Reading a nanobody interface with a TusA family sulfurtransferase

The starting design is a 121-residue nanobody (VHH) that sits with all three of its CDR loops against a sulfurtransferase TusA family protein from a Candidatus Bathyarchaeota archaeon. All structures and outcomes here come from computation, with nothing measured. Numbering runs sequentially along each chain and follows no antibody scheme.

Target sequence: MSSEISSKPHVIDVRGYSCPYPQYFTMRALRTLREDEVLEILLDNLPSLEIVQDYARKHGCKSVSAEKIGDNVWKITIRK

Starting nanobody: QVQLVESGGGLVQAGDSLRLSCAASGLDLFFYIMGWFRQAPGREREFVASIYRNGRARYGTDSVKGRFAISRDNAKNTMYLQMNSLKPEDTAVYYCAARDVISLSLEYDYWGQGTQVTVSS

The two are predicted to dock like this:
Amino acid sequence: MSSEISSKPHVIDVRGYSCPYPQYFTMRALRTLREDEVLEILLDNLPSLEIVQDYARKHGCKSVSAEKIGDNVWKITIRK
Amino acid sequence: QVQLVESGGGLVQAGDSLRLSCAASGLDLFFYIMGWFRQAPGREREFVASIYRNGRARYGTDSVKGRFAISRDNAKNTMYLQMNSLKPEDTAVYYCAARDVISLSLEYDYWGQGTQVTVSS
Repeated sequence: MSSEISSKPHVIDVRGYSCPYPQYFTMRALRTLREDEVLEILLDNLPSLEIVQDYARKHGCKSVSAEKIGDNVWKITIRK
Repeated sequence: QVQLVESGGGLVQAGDSLRLSCAASGLDLFFYIMGWFRQAPGREREFVASIYRNGRARYGTDSVKGRFAISRDNAKNTMYLQMNSLKPEDTAVYYCAARDVISLSLEYDYWGQGTQVTVSS
């Protein structure tokens, strides 16, 4: 099987939400993904930055990283 | 069933103001990012403004920013676009749109039928 399995990343935009909603939305999005699929999360709530990453690590995701991509905007990348 | 219904459009003169409304039914706006788009004849649909749950707004161009103000009334399940200092180049059909926070894309899921705004010089 070739590169056609690799498609656009799955993205959710949870900017404008505070705890616990970024974690809640991340949980719901991850349940719809298959193993090895990648979820990107856009957020602007600083306390949620660590909370969402910790949630993903605790629930067995294969990798988790975060980067600042704009003024008060972070992107978390999770591989399920 | 989800419905977005725009209202408040009309024919006005340059310099006038209009307030557009978007009434939502069949969805709880708490779980949606809301936006306004517009399409002038022969042109691509363009982003005008969006508003997050916490009231933070984003605007498409500098010419819109400062003249237009997006807002939301969560109790009425309604979004608004206040348009001030209207110019003929603002003439378009204006659409409200909603994007489910967990839709796994940044594309808008629901669209209204549009309301015509015509600004004469």

In CDR1, Phe30 lies against the target's Tyr17 and Tyr21, and Phe31 against its Phe25. CDR2 meets the target around the loop holding Arg15, Gly16 and Tyr17, while the binder's Arg56 forms a salt bridge with the target's Asp44. In CDR3, Arg99 pairs with the target's Asp13, Val101 and Ile102 rest on its Phe25, and Leu104 and Ser105 make backbone hydrogen bonds with the strand at its Val11. Every mutation below is in the binder, and each variant is compared with the reference, the best design up to that point.

What happens when Arg56 goes to Thr, Arg99 to Trp and Leu106 to Glu? The predicted effect is negative, and the starting design remains the reference. The salt bridges to the target's Asp44 and Asp13 both vanish, with neither new residue finding a lasting partner. Leu106 lay against the target's Val11, whereas the charged Glu only grazes its Ile5. A new salt bridge from the binder's Asp100 to the target's Arg28 apparently does not compensate, but the cost cannot be assigned to any one mutation.

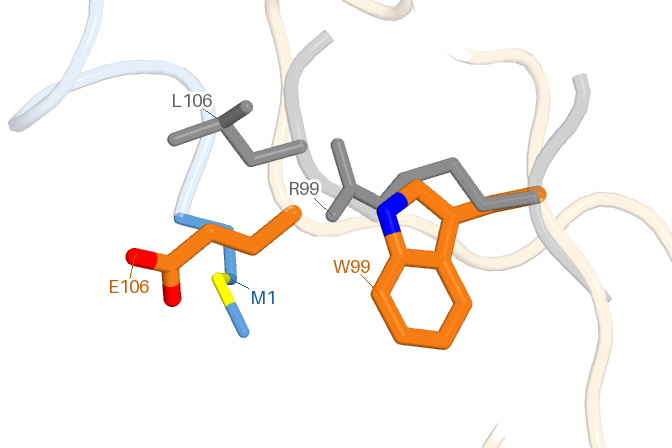
Leu106 to Glu and Arg99 to Trp near the target's Met1, with the old binder laid onto the new pose, old side chains gray, new ones orange and target residues blue. The close-ups each come from a single predicted structure, whose polar contacts are dashed; the discussion ignores those that don't recur across predictions.

How does the design respond to Tyr52 to Phe with Arg56 to Glu, both in CDR2? This pair has a negative predicted effect and is dropped. In the reference, Tyr52 both touches and hydrogen bonds to the target's Asp13 and Arg15. Phe keeps the ring but lacks the hydroxyl, and Glu56 would bring a negative charge toward the target's acidic Asp44. Either could matter, though the variant's placement is too uncertain to read new contacts from it.

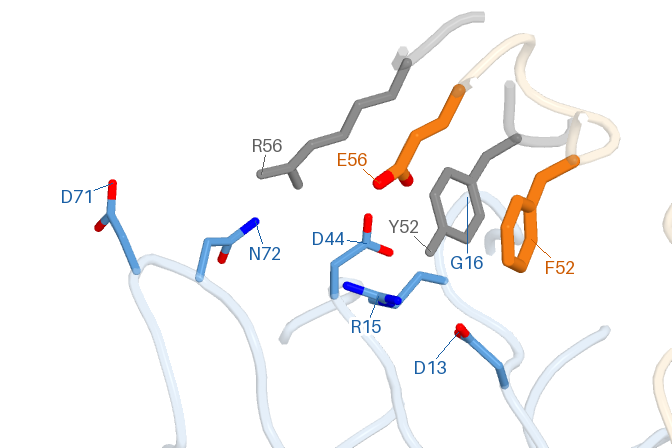
Tyr52 to Phe and Arg56 to Glu, with the target's Asp13, Arg15, Gly16 and Asp44.

What does Phe31 to Leu do on its own? The predicted effect is negative, so Phe31 stays. Both side chains touch Phe25 on the target's helix, so the difference is not a missing partner. A flat aromatic ring probably fits against that phenylalanine better than a smaller, branched side chain does.

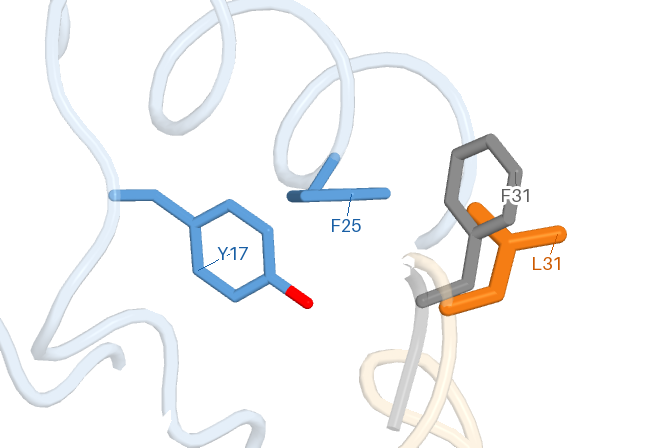
Phe31 to Leu, beside the target's Tyr17 and Phe25.

And Ser103 to Ala, in CDR3? The predicted effect is neutral, and the reference is unchanged. Neither residue keeps up any contact with the target, which plausibly explains why the hydroxyl can go even though the neighbours on both sides are part of the interface.

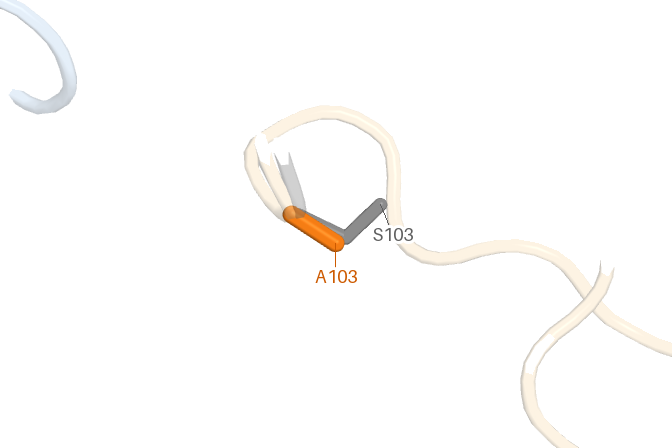
Ser103 to Ala, with no target residue close enough to be drawn.

What comes of Arg56 to Asn? Here the predicted effect is positive, and this variant becomes the reference. The salt bridge to the target's Asp44 gives way to a marginal touch, so the contacts do not explain the gain. Exposed salt bridges often contribute little, because water competes for both charges and a long side chain must be held still. A short, neutral polar residue may simply sit more easily here.

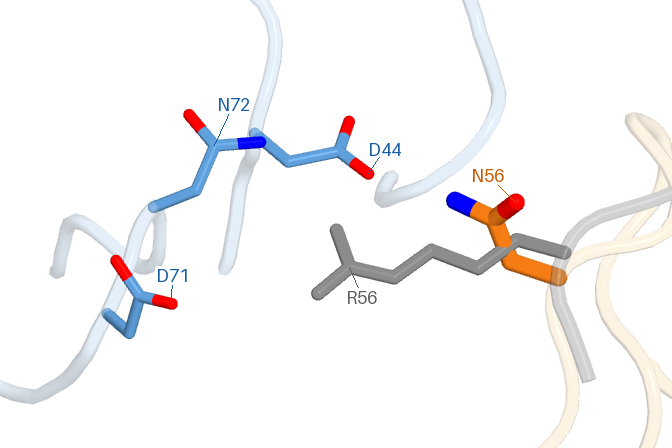
Arg56 to Asn, near the target's Asp44, Asp71 and Asn72.

How does Phe31 to Leu fare alongside Arg53 to Lys? Together they have a negative predicted effect, and neither is kept. Leu31 still meets the target's Phe25, and Lys53 lies against its Tyr17 as Arg did. The binder's Arg99 also comes close to the target's Arg15, a like charge. Since Leu31 was unfavorable alone, it could account for the result, and little can be concluded about Lys53.

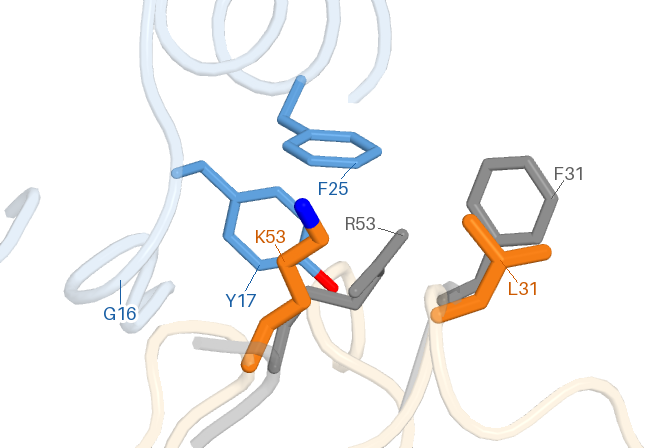
Phe31 to Leu and Arg53 to Lys, with the target's Gly16, Tyr17 and Phe25.

What if all three loops change, with Phe30 to Thr, Tyr52 to Asn and Val101 to Ile? The predicted effect is strongly negative, and the reference stands. No reliable binding arrangement emerges. The mutations remove the ring that lay on the target's Tyr17 and Tyr21, shorten the residue that reached its Asp13 and Arg15, and add bulk against its Tyr17 and Phe25. Their separate shares are unknown.

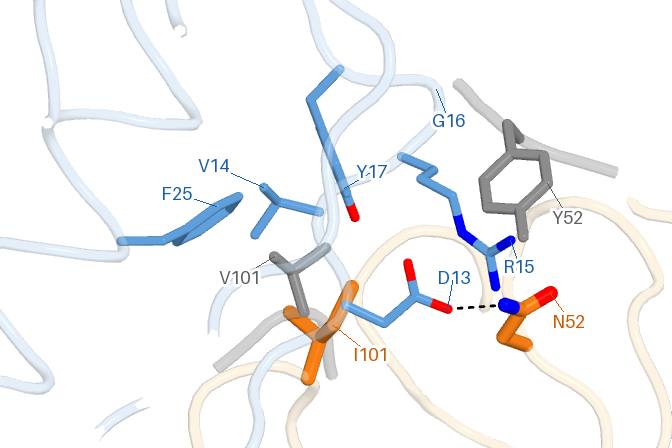
Val101 to Ile and Tyr52 to Asn, with the target's Asp13 through Tyr17 and Phe25.

What is the result of Phe31 to Tyr with Arg99 to Trp? Again the predicted effect is strongly negative, and the variant is set aside. The model cannot place it with confidence. Tyr31 adds a hydroxyl to the ring facing the target's Phe25, while Trp99 puts a bulky, uncharged group where a salt bridge to its Asp13 stood. Both variants carrying Trp99 have lost ground, which casts suspicion on it without isolating it.

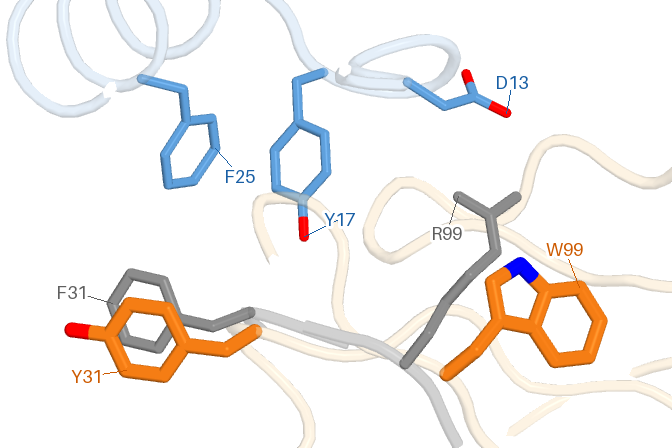
Phe31 to Tyr and Arg99 to Trp, with the target's Asp13, Tyr17 and Phe25.

What about Phe31 to Tyr, Arg53 to Lys and Ile102 to Leu? The combination has a positive predicted effect, and all three mutations enter the reference. The partners on the target are unchanged: Phe25 for Tyr31, Tyr17 for Lys53, and Phe25 and Arg28 for Leu102. A closer fit of similar side chains may be responsible, but the contacts single out none of them. Tyr31 is evidently acceptable in this setting, which points further toward Trp99 as the trouble in the previous variant.

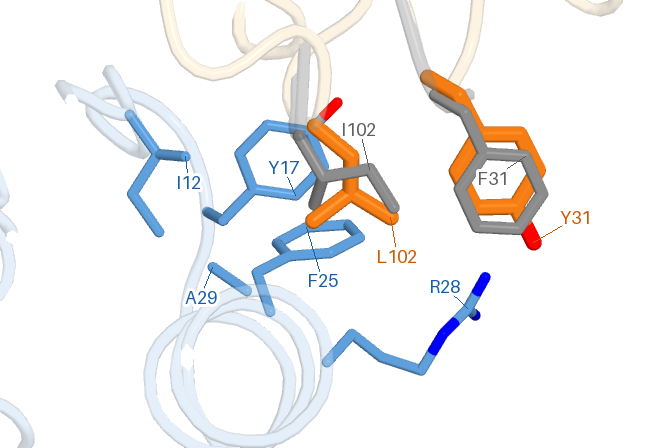
Ile102 to Leu and Phe31 to Tyr, with the target's Ile12, Tyr17, Phe25, Arg28 and Ala29.

How does CDR3 take Val101 to Met with Ser105 to Phe? A strongly negative predicted effect leaves the reference as it is. Val101 nestled against the target's Tyr17 and Phe25, and Ser105 paired its backbone with the target's Val11. Both replacements are larger and might crowd the loop out of position, but this is a guess, as the variant yields no trustworthy pose.

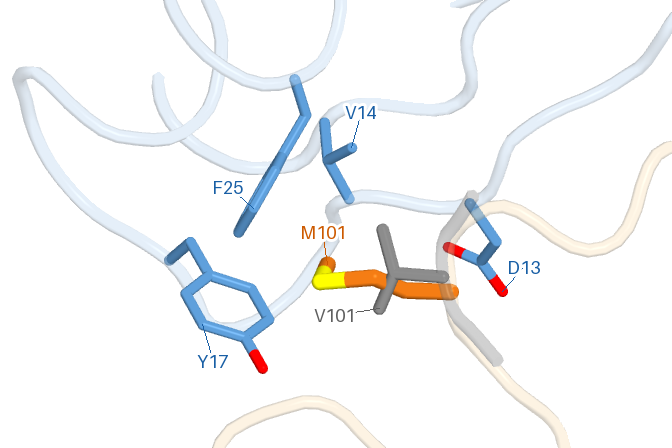
Val101 to Met, with the target's Asp13, Val14, Tyr17 and Phe25.

What does Ser105 to Thr change? Its predicted effect is neutral, and Ser105 is retained. The hydrogen bond to the target's Val11 persists. Because it joins backbone to backbone, a modest change of side chain need not disturb it.

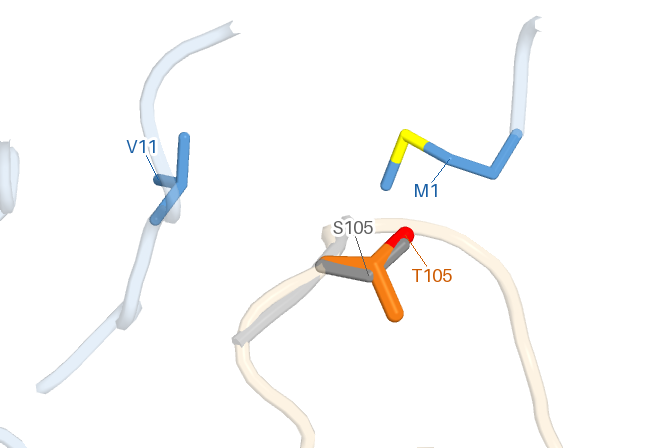
Ser105 to Thr, near the target's Met1 and Val11.

Now what of Tyr52 to Asn, Lys53 to Gly and Ser105 to Thr? The predicted effect is strongly negative, and none is carried forward. Asn52 hydrogen bonds to the backbone of the target's Arg15 and touches its Tyr17, but no longer reaches its Asp13. Gly53 trades side-chain packing on that Tyr17 for a backbone hydrogen bond, and the binder's Asn54 and Asn56 gain contacts on the same target loop. Thr105 keeps its backbone bond and was neutral alone, so the CDR2 mutations are the likelier cause. New hydrogen bonds do not necessarily replace the fit of larger side chains.

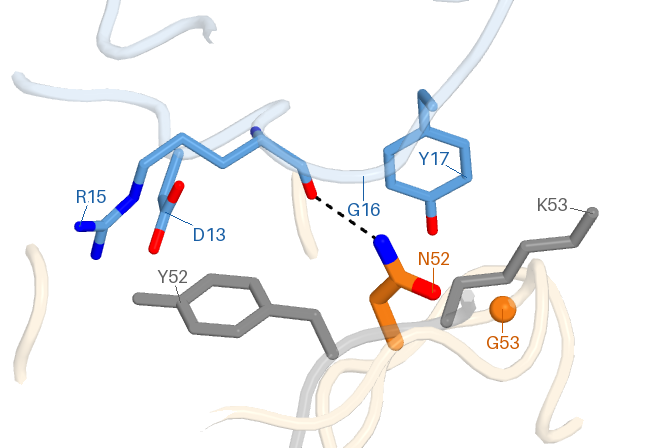
Tyr52 to Asn and Lys53 to Gly, with the target's Asp13, Arg15, Gly16 and Tyr17.

What follows from Val101 to Thr? The predicted effect is negative, so the reference keeps Val. Thr has nearly the same shape, with a hydroxyl in place of one methyl group. It still touches the target's Phe25 and now hydrogen bonds to its Tyr17, where Val made nonpolar contact, while the binder's Leu106 loses touch with the target's Leu42. The hydrogen bond may not repay the cost of putting a polar group in this greasy spot.

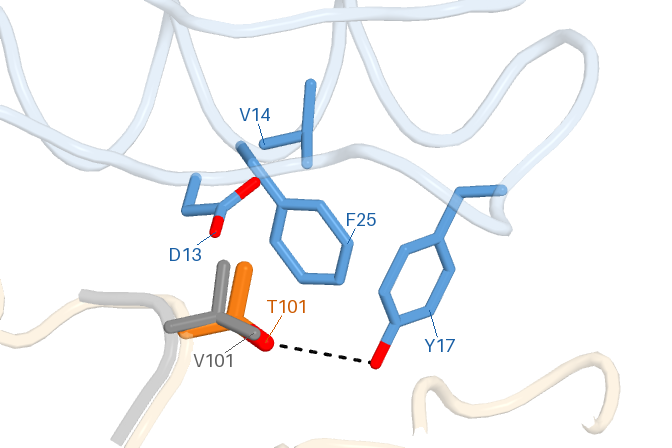
Val101 to Thr, with the target's Asp13, Val14, Tyr17 and Phe25.

How does Phe30 to Tyr compare? Its predicted effect is strongly negative, and Phe30 stays. The ring still lies against the target's Tyr17 and Tyr21, and the backbone hydrogen bond to Tyr17 survives. The only new feature is the binder's Arg99 approaching the target's Arg15, so the contacts hardly explain so large a loss. The added hydroxyl may be poorly accommodated, although the same substitution is tolerated next door at position 31.

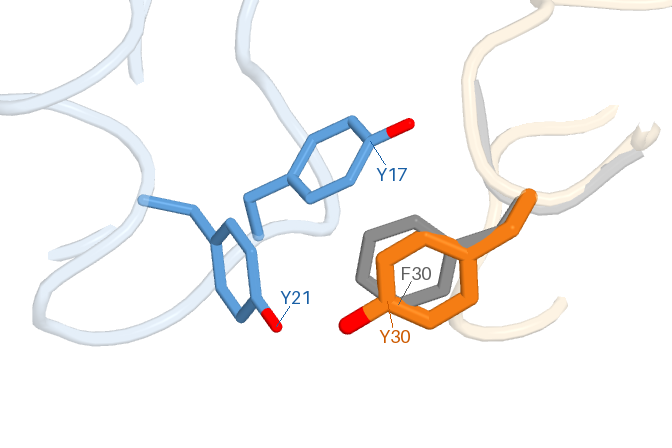
Phe30 to Tyr, beside the target's Tyr17 and Tyr21.

What do Leu29 to Phe and Lys53 to Leu do together? Their predicted effect is positive, making this variant the reference. Position 29 in CDR1 has no persistent target contact with either residue, so any influence is presumably indirect, perhaps through loop shape. Leu53 rests on the target's Tyr17 as Lys did, now without a charge, and the binder's Val101 shifts from that Tyr17 to the target's Val14. The gain belongs to the pair, as neither mutation is tried alone.

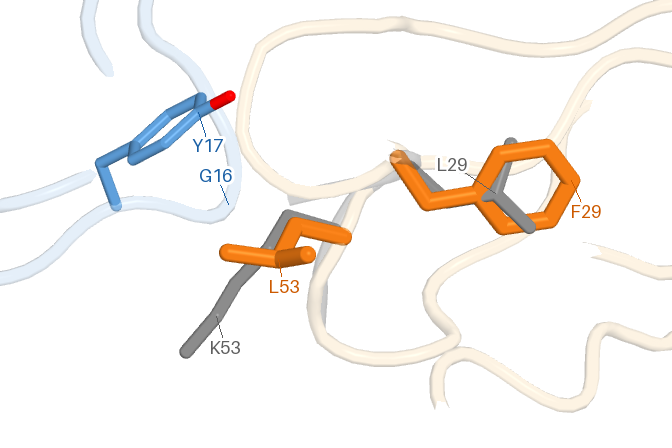
Lys53 to Leu and Leu29 to Phe, with the target's Gly16 and Tyr17.

What happens with Arg58 to Glu and Ser103 to Ala? The predicted effect is neutral, and the reference holds. In CDR2, Arg58 sat near the like-charged Arg15 of the target, and Glu turns that into a salt bridge. However, the binder's Arg99 now also approaches Arg15, and its Val101 moves from the target's Val14 back to Tyr17. Ala103 remains out of contact. The new charge pair may be worth little, or be offset by these shifts.

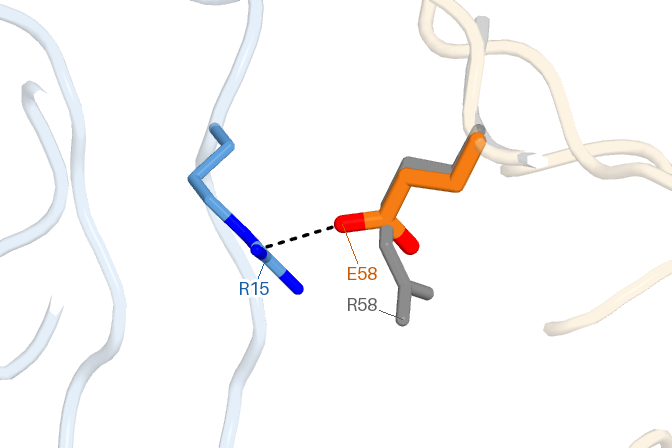
Arg58 to Glu, beside the target's Arg15.

And if Arg58 to Glu comes with Leu53 to Lys and Asp100 to Ser? Once more the predicted effect is neutral, so nothing is adopted. Glu58 again pairs with the target's Arg15, with the binder's Arg99 close by. Lys53 keeps the contact with the target's Tyr17, which the binder's Val101 also regains, and position 100 has no stable partner before or after. Leucine therefore seems dispensable at 53, unless the other mutations mask a loss.

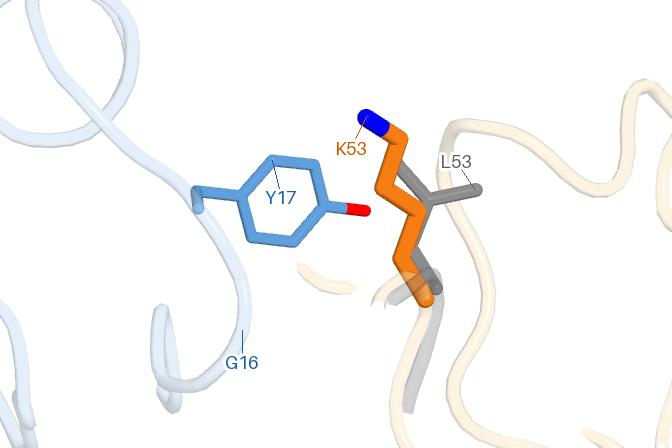
Leu53 to Lys, with the target's Gly16 and Tyr17.

What does Ser105 to Thr do in the current reference? The predicted effect is neutral here too, and Ser remains. The backbone hydrogen bond to the target's Val11 is preserved, suggesting again that either small residue serves.

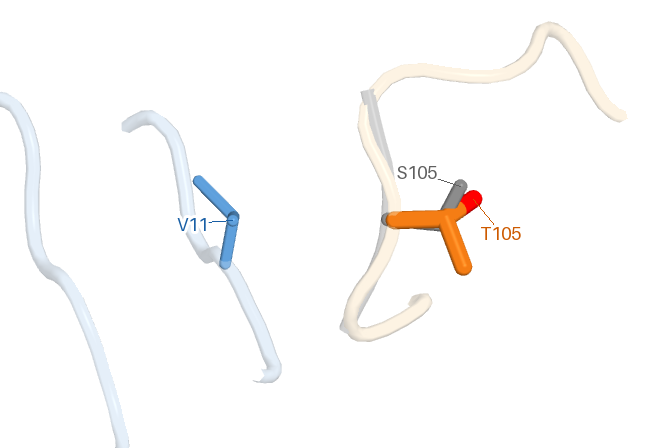
Ser105 to Thr, beside the target's Val11.

The best design overall is the reference reached with Leu29 to Phe and Lys53 to Leu. Relative to the start, it carries Leu29 to Phe, Phe31 to Tyr, Arg53 to Leu, Arg56 to Asn and Ile102 to Leu. Their combined predicted effect is strongly positive, and the interface is modelled with confidence.

Final nanobody: QVQLVESGGGLVQAGDSLRLSCAASGLDFFYYIMGWFRQAPGREREFVASIYLNGNARYGTDSVKGRFAISRDNAKNTMYLQMNSLKPEDTAVYYCAARDVLSLSLEYDYWGQGTQVTVSS

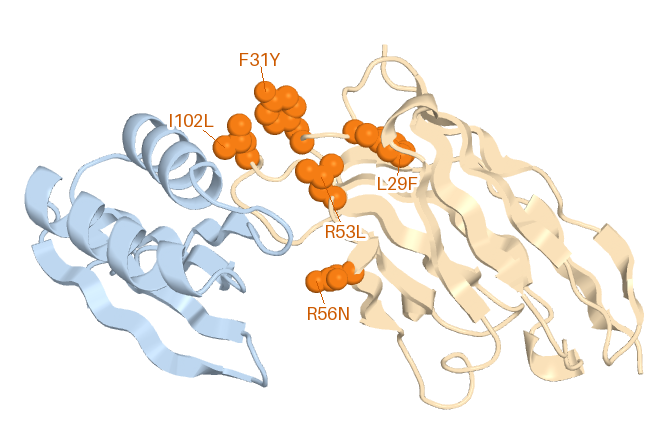
The whole final complex, with the target pale blue, the binder pale orange and the side chains that differ from the start as orange spheres.

For this target, the predictions favor well-fitted aromatic and nonpolar side chains over Tyr17, Tyr21 and Phe25. On the binder, that means Phe at 30, an aromatic ring at 31, compact Val at 101 and a branched hydrophobe such as Leu at 102, with Leu or Lys at 53 against the target's Tyr17. The best design also keeps Tyr52 on the target's Asp13 and Arg15, and Arg99 paired with Asp13. Every variant replacing either fares worse, though always with other mutations present. Along the target's strand at Val11, it keeps the backbone pairing of binder residues 104 and 105, with Ser or Thr acceptable at 105 between nonpolar Leu104 and Leu106.

The predictions disfavor an added hydroxyl at binder positions 30 or 101 and Leu at 31, and less certainly Trp at 99, bulkier residues at 101 and 105, or shrinking 52 and 53 together. They give little reason to chase extra salt bridges: neutral Asn is preferred to Arg at 56, and pairing Glu58 with the target's Arg15 brings no computed gain.